The target is a TetR family transcriptional regulator from Junduvirus, possibly a single domain of it.

Target sequence: MTPVSYTNLNKLLLIRDIQDIAKTYINDDRSCRWIWKNKIADVYHIGYVTFMNYISVPSINAKIDEAIAKRESLNTKFKY

Starting minibinder: HPMSPDERRRAIARIKEKIFGKLLFAAVDAGDADIARFAKRNTRILDRIIDGDDAAEDDEEDDDQ

Here is the predicted structure of the unmutated complex.
Amino acid sequence: MTPVSYTNLNKLLLIRDIQDIAKTYINDDRSCRWIWKNKIADVYHIGYVTFMNYISVPSINAKIDEAIAKRESLNTKFKY
Amino acid sequence: HPMSPDERRRAIARIKEKIFGKLLFAAVDAGDADIARFAKRNTRILDRIIDGDDAAEDDEEDDDQ
């Protein structure tokens, strides 16, 4: 039994971690496929399409903040 | 010193892929989902031009549970 926003928040944090790593390697000489193959695939065990979907999520920090606020609101509502 | 047509096509695709990669991160930072989707789609199309025979391997994500 998991709190309503708990699983969503964990996935958002993972997506942000992967975006932050990918940003450190982006430059004029590297492709997104290079970054995935050399820095992401063996660490996170995700495919290239999943990687491209994760780095394409806009406004990740706002989404994380929203998920945290929702979790706090639900915890107050449950009064347990 | 002239490039073959295939070498030139791949060299141009590599340049385009780097540009769309940078566009993707800029669009994501700006919160522009439409431009991010456009940049993502173009990056994947260009990967197939560069690698040619790797298109079949790109589907492994569909079942990465």

Every structure described here, and every gain, loss or lack of change in binding, is a computed estimate rather than a measurement.

## Variant 1: L24T

Binder L24, on the first helix, rests against target I55 and S56. Changing it to threonine is predicted to weaken binding relative to the starting design, which remains the running best. The model cannot place this variant reliably, but the shorter, more polar side chain probably covers I55 less well.

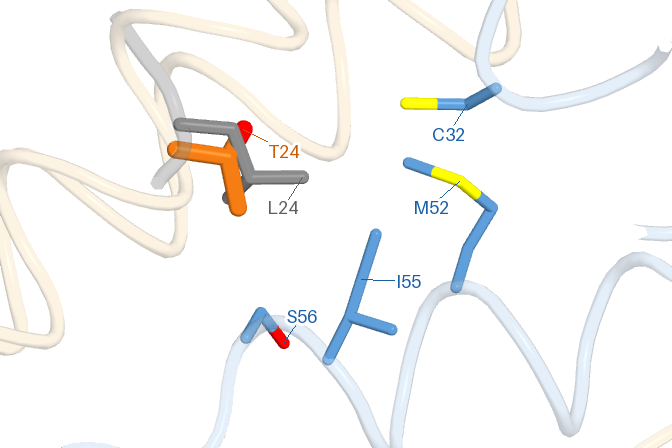
L24T near target C32, M52, I55 and S56, with the old side chain in gray, the new one in orange and target residues in blue. Here and below, any dashes link polar atoms that lie close in one sampled model; the text counts only contacts that most of the models share.

## Variant 2: K18Y, V28D, K40R

On the binder's first helix, K18 contacts target D28 and D29, and V28 contacts target S56. On the second, K40 lies against target M52 and hydrogen bonds to N53. The predicted effect of the three mutations is strongly negative, and no dependable pose emerges. Losing a positive charge beside the target's aspartates or placing a charge at position 28 could be costly, but the contributions cannot be separated.

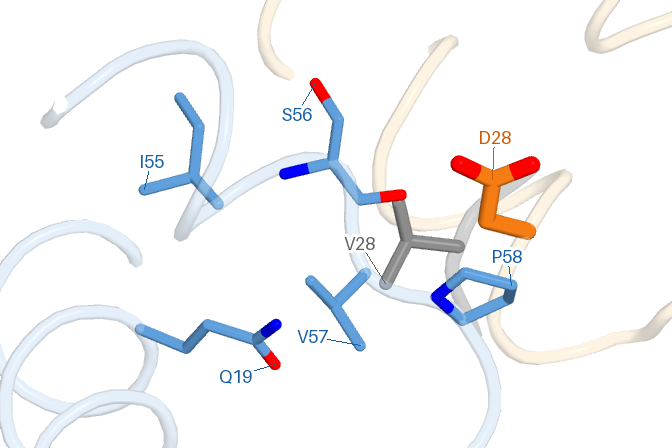
V28D, laid onto the earlier design's pose, with target Q19 and I55 to P58.

## Variant 3: L24N

Asparagine replaces the binder leucine that meets target I55 and S56. The variant underperforms badly in silico, and its position on the target is uncertain. Asparagine resembles leucine in shape but ends in a polar amide, which suggests that this site needs nonpolar surface.

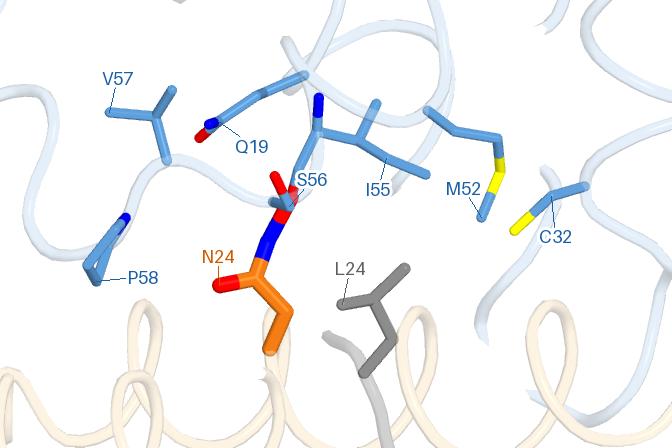
L24N with target residues including M52, I55 and S56.

## Variant 4: V28F

Binder V28, which touches target S56, becomes phenylalanine with no accompanying mutation. This is predicted to weaken binding sharply. Without a trustworthy pose the cause is a guess, but an aromatic ring may be too large for the space where the target's helix gives way to a loop.

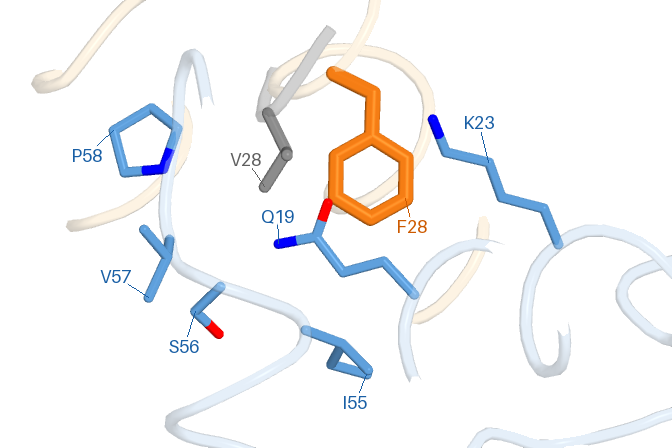
V28F, laid onto the earlier design's pose, with target Q19, K23 and I55 to P58.

## Variant 5: E17H, K22D, D59E

On the binder's first helix, E17 contacts target S31 and K22 forms a salt bridge with target D28. Binder D59, in the tail, has no lasting partner. The variant outperforms the starting design in silico and becomes the running best, carrying all three mutations forward.

H17 keeps the S31 contact, reaches target C32 and hydrogen bonds to its backbone. D22 gives up the salt bridge, while E59 meets target V49. Elsewhere, binder V28 gains contact with target V57 and a backbone-to-backbone hydrogen bond with S59, and binder K40 reaches target S56. The binder may be seating more closely overall, though no single mutation can take the credit.

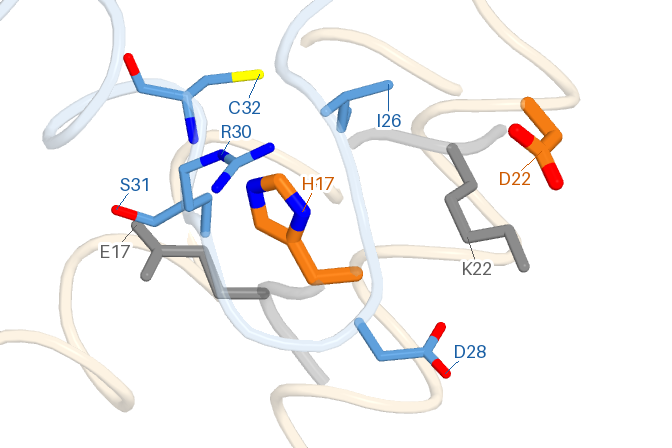
E17H and K22D with target I26, D28, R30, S31 and C32.

## Variant 6: L24A

Binder L24, the partner of target I55 and S56, is trimmed to alanine. The predicted effect is large and negative, leaving no reliable pose. Alanine is nonpolar and suits a helix, so the likely problem is lost bulk. With the threonine and asparagine results, this suggests that the position needs both size and hydrophobicity.

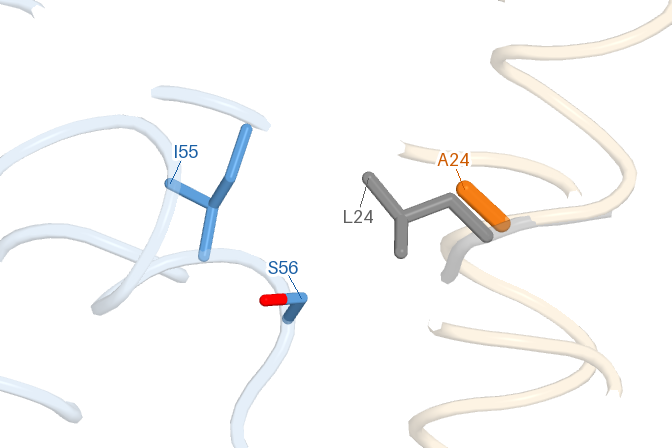
L24A with target I55 and S56.

## Variant 7: D29W, D51S, E57F

Binder D29, on the first helix, forms a salt bridge with target K23, and binder D51, on the second, forms one with target R33. Binder E57, in the tail, has no steady contact. Together the mutations are predicted to weaken binding greatly, and the model finds no convincing placement. Removing the acidic partners of K23 and R33 is a plausible cause, although the added aromatic rings could also interfere.

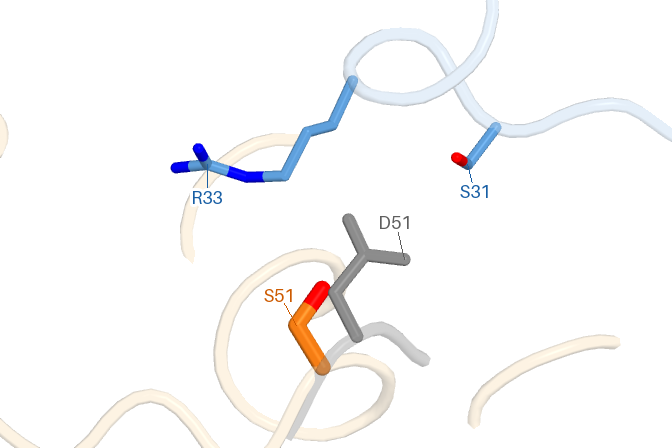
D51S with target S31 and R33.

## Variant 8: R14E, A33L, A55P

Binder R14, on the first helix, grazes target D28 and D29. Binder A33, on the second, just reaches target P58, and A55, in the tail, sits against target R33. This combination underperforms the running best in silico and is dropped.

E14 makes no steady contact, and P55 only brushes target R33 and Y48. L33 settles against target P58, and binder K18 gains a salt bridge with target D29. Those gains may be outweighed by a negative charge near the target's aspartates or by a stiffer tail.

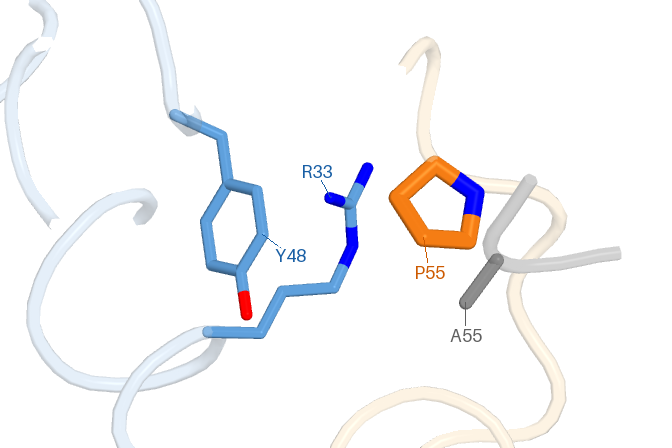
A55P with target R33 and Y48.

## Variant 9: F25E, G31W, D62L

Binder F25 lies against A22, K23 and I26 on a target helix. Binder G31, in the loop between the helices, lightly touches target P58 and S59, while D62 in the tail has no regular partner. The predicted effect is strongly negative, with no settled pose. Glutamate may suit the surface around I26 poorly, or tryptophan may crowd the loop, but this variant cannot distinguish these explanations.

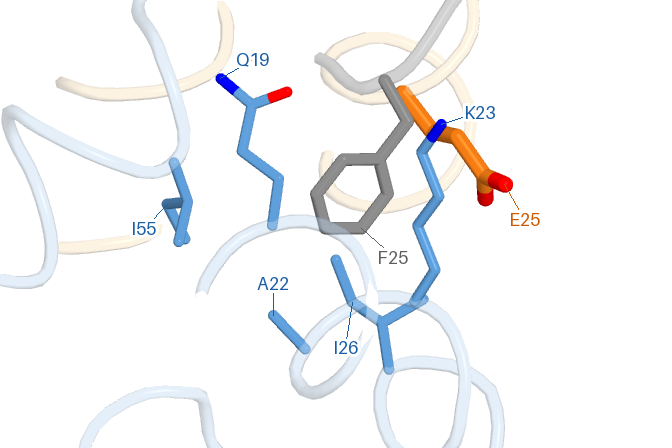
F25E with target Q19, A22, K23, I26 and I55.

## Variant 10: F25K

Lysine alone replaces binder F25, the ring against target A22, K23 and I26. The mutation is predicted to strengthen binding and joins the running best.

K25 keeps contact with target K23 and I26 but not A22. Binder D47 gains contact with target S31, while binder H17 loses its packing against C32. An aromatic ring is evidently not required: lysine's carbon chain can probably cover I26 while its charged tip stays in water. The contacts do not clearly explain the improvement.

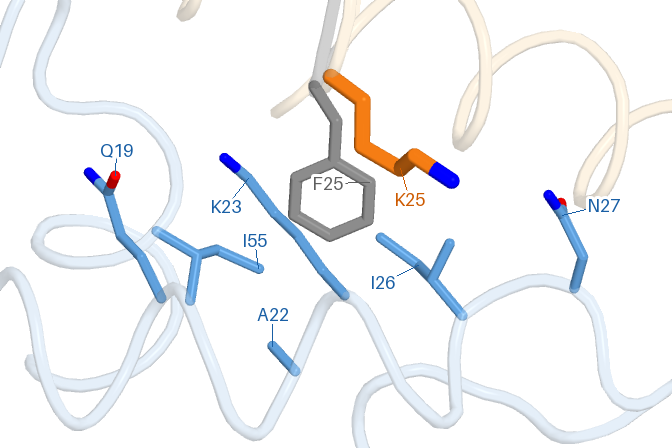
F25K with target residues including A22, K23, I26 and N27.

## Variant 11: A33L, D47H, A55E

Binder A33 skims target P58, and binder A55 skims target R33. D47, on the binder's second helix, contacts target S31, C32 and R33 and hydrogen bonds to Y48 and to the backbone of C32 and R33. In silico, the variant falls far below the running best and cannot be placed with confidence. D47H is the leading suspect, since histidine is unlikely to reproduce a carboxylate's hydrogen bonds, but it is not isolated here.

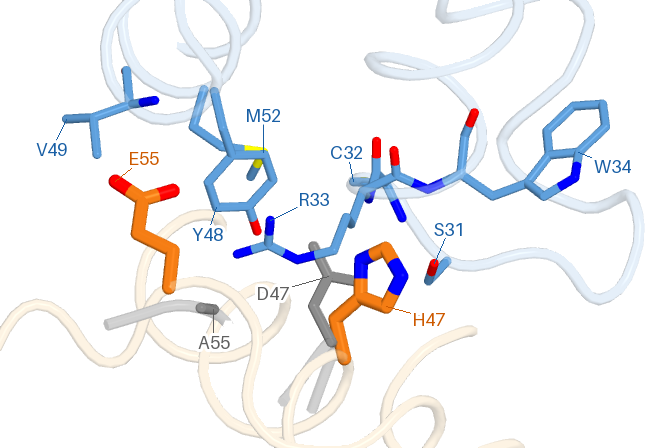
D47H and A55E, laid onto the earlier design's pose, with target residues including S31, C32, R33 and Y48.

## Variant 12: D47P

Proline replaces binder D47, which hydrogen bonds to target Y48 and the backbone of C32 and R33. Binding is predicted to weaken severely, and the pose is unresolved. Proline's side chain cannot accept those hydrogen bonds and may also distort the helix. Both D47 variants are consistent with the aspartate anchoring the binder where a target helix begins.

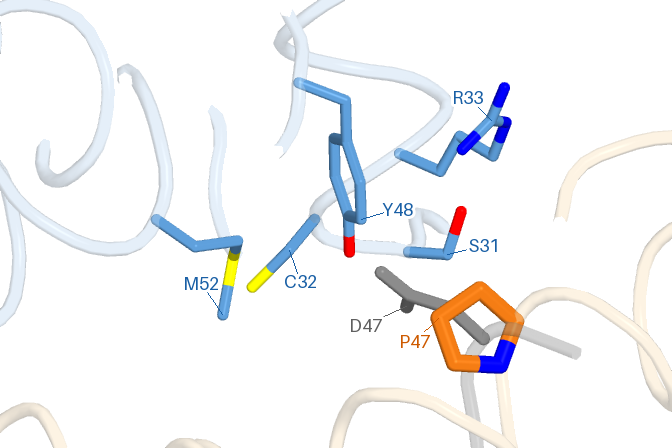
D47P with target S31, C32, R33, Y48 and M52.

## Variant 13: K40L

Binder K40 runs along target M52 and S56 and hydrogen bonds to N53. With leucine in its place, the variant underperforms by a wide margin in silico.

L40 still contacts M52 and S56, and binder E57 gains a salt bridge with target R33, but the N53 hydrogen bond is gone. Lysine's charged tip therefore seems to matter beyond the packing its chain provides. Arginine appeared here only in variant 2, alongside other mutations, so its suitability is unknown.

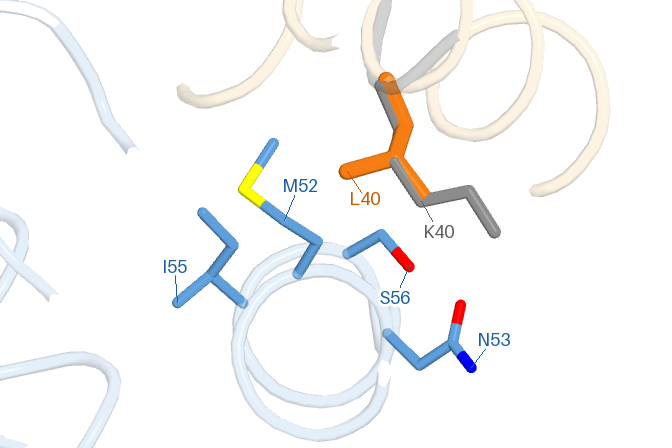
K40L with target M52, N53, I55 and S56.

## Variant 14: K18R

In the running best at this stage, binder K18 makes only glancing contact with target N27. Arginine is predicted to leave binding about the same and is not adopted. R18 forms a salt bridge with target D29, but an exposed ion pair competes with water and may add little.

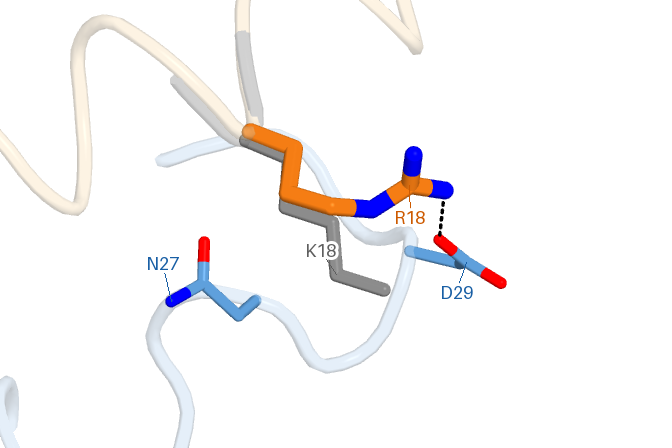
K18R with target N27 and D29.

## Variant 15: T43L

Binder T43, on the second helix, touches target C32 and M52. The predicted effect of leucine here is positive, and the variant becomes the running best.

L43 keeps the C32 contact and loses the one with M52, so added contacts do not explain the gain. Leucine may offer a better nonpolar match for cysteine, and it generally favors a helix more than threonine does.

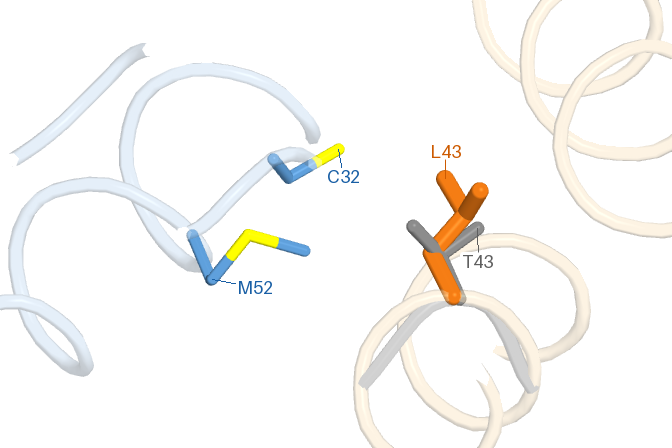
T43L with target C32 and M52.

## Variant 16: D51N

Binder D51, which now hydrogen bonds to target S31, is changed to its uncharged counterpart. This is predicted to weaken binding substantially.

N51 lies against target R33 without the S31 hydrogen bond. Binder D47 also loses contact with S31, and the hydrogen bond to target N27 passes from binder D22 to K25. Since size hardly changes, the carboxylate probably matters, both as an acceptor and as a negative charge near R33. That would also fit variant 7, which included D51S.

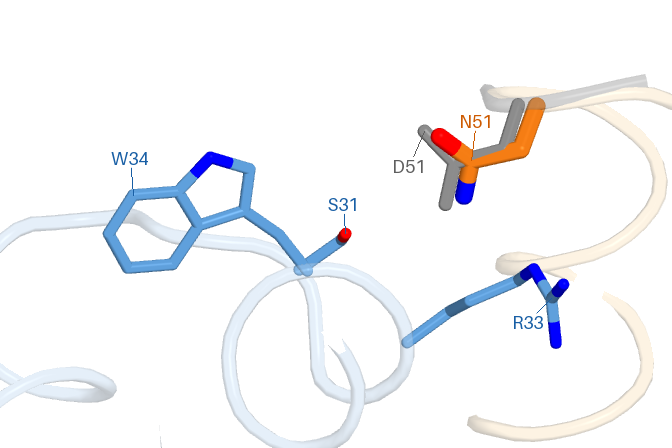
D51N with target S31, R33 and W34.

## Variant 17: K16L

Binder K16 sits on the first helix without a steady target contact. Replacing it with leucine has an essentially neutral predicted effect, and the running best is unchanged. L16 finds no partner either, as expected for a position outside the interface.

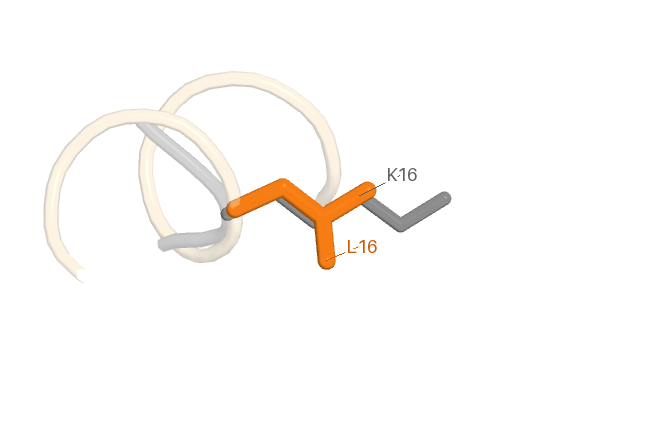
K16L, with no target residue close enough to be drawn.

## Variant 18: G31A

Binder G31, in the loop between the helices, lightly brushes target P58 and S59. The alanine variant underperforms in silico and is not kept. A31 makes the same faint contacts, so these do not explain the loss. The loop may need a backbone conformation that glycine adopts more easily, which could also bear on G31W in variant 9.

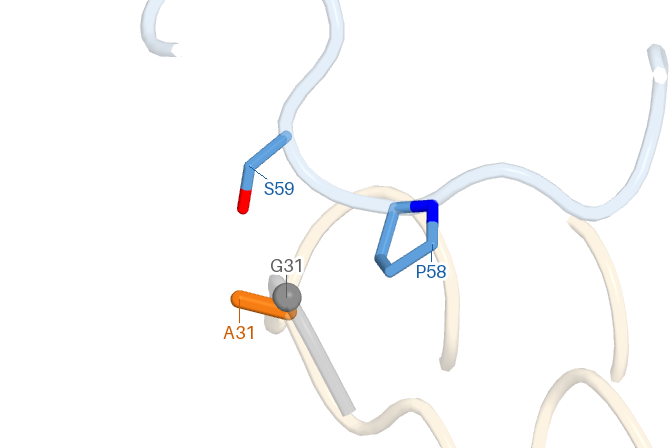
G31A with target P58 and S59.

## The resulting design and the target's preferences

The overall best is variant 15, which carries E17H, K22D, F25K, T43L and D59E. It far outperforms the starting design in silico, and its interface is predicted with confidence.

Final sequence: HPMSPDERRRAIARIKHKIFGDLLKAAVDAGDADIARFAKRNLRILDRIIDGDDAAEDEEEDDDQ

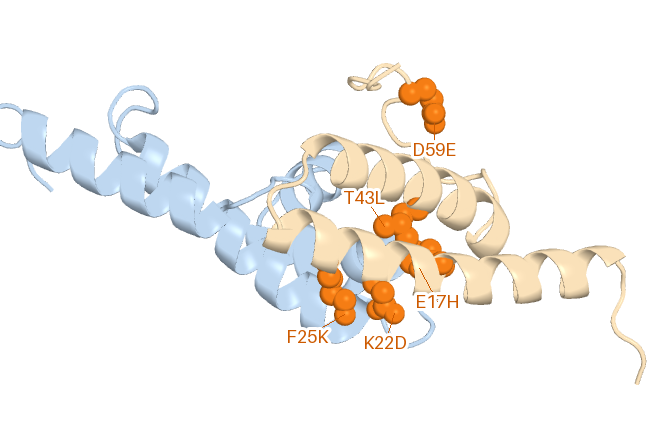
The whole final complex, with the target in pale blue, the binder in pale orange and side chains that differ from the start as orange spheres.

On the binder's first helix, the predictions favor a full-sized nonpolar side chain at position 24, with leucine against target I55 and S56. They favor compact valine over phenylalanine at 28, beside target S56 and V57, and lysine over phenylalanine at 25, along target K23 and I26. Binder H17 hydrogen bonds to the target C32 backbone, D22 hydrogen bonds to target N27, and D29 pairs with target K23, though none of these is tested alone.

On the second helix, the predictions favor aspartate at 47 for the target's C32 and R33 backbone and Y48, and another aspartate at 51 near target S31 and R33. Position 40 does best with lysine, which lies along target M52 and reaches N53, and position 43 with leucine against target C32.

The predictions argue against shrinking binder L24 or making it polar, putting a bulky ring at 28, removing the charges at 40, 47 or 51, and replacing the loop glycine at 31. A leucine outside the interface at 16, or an arginine that forms a salt bridge from 18, brings no predicted benefit.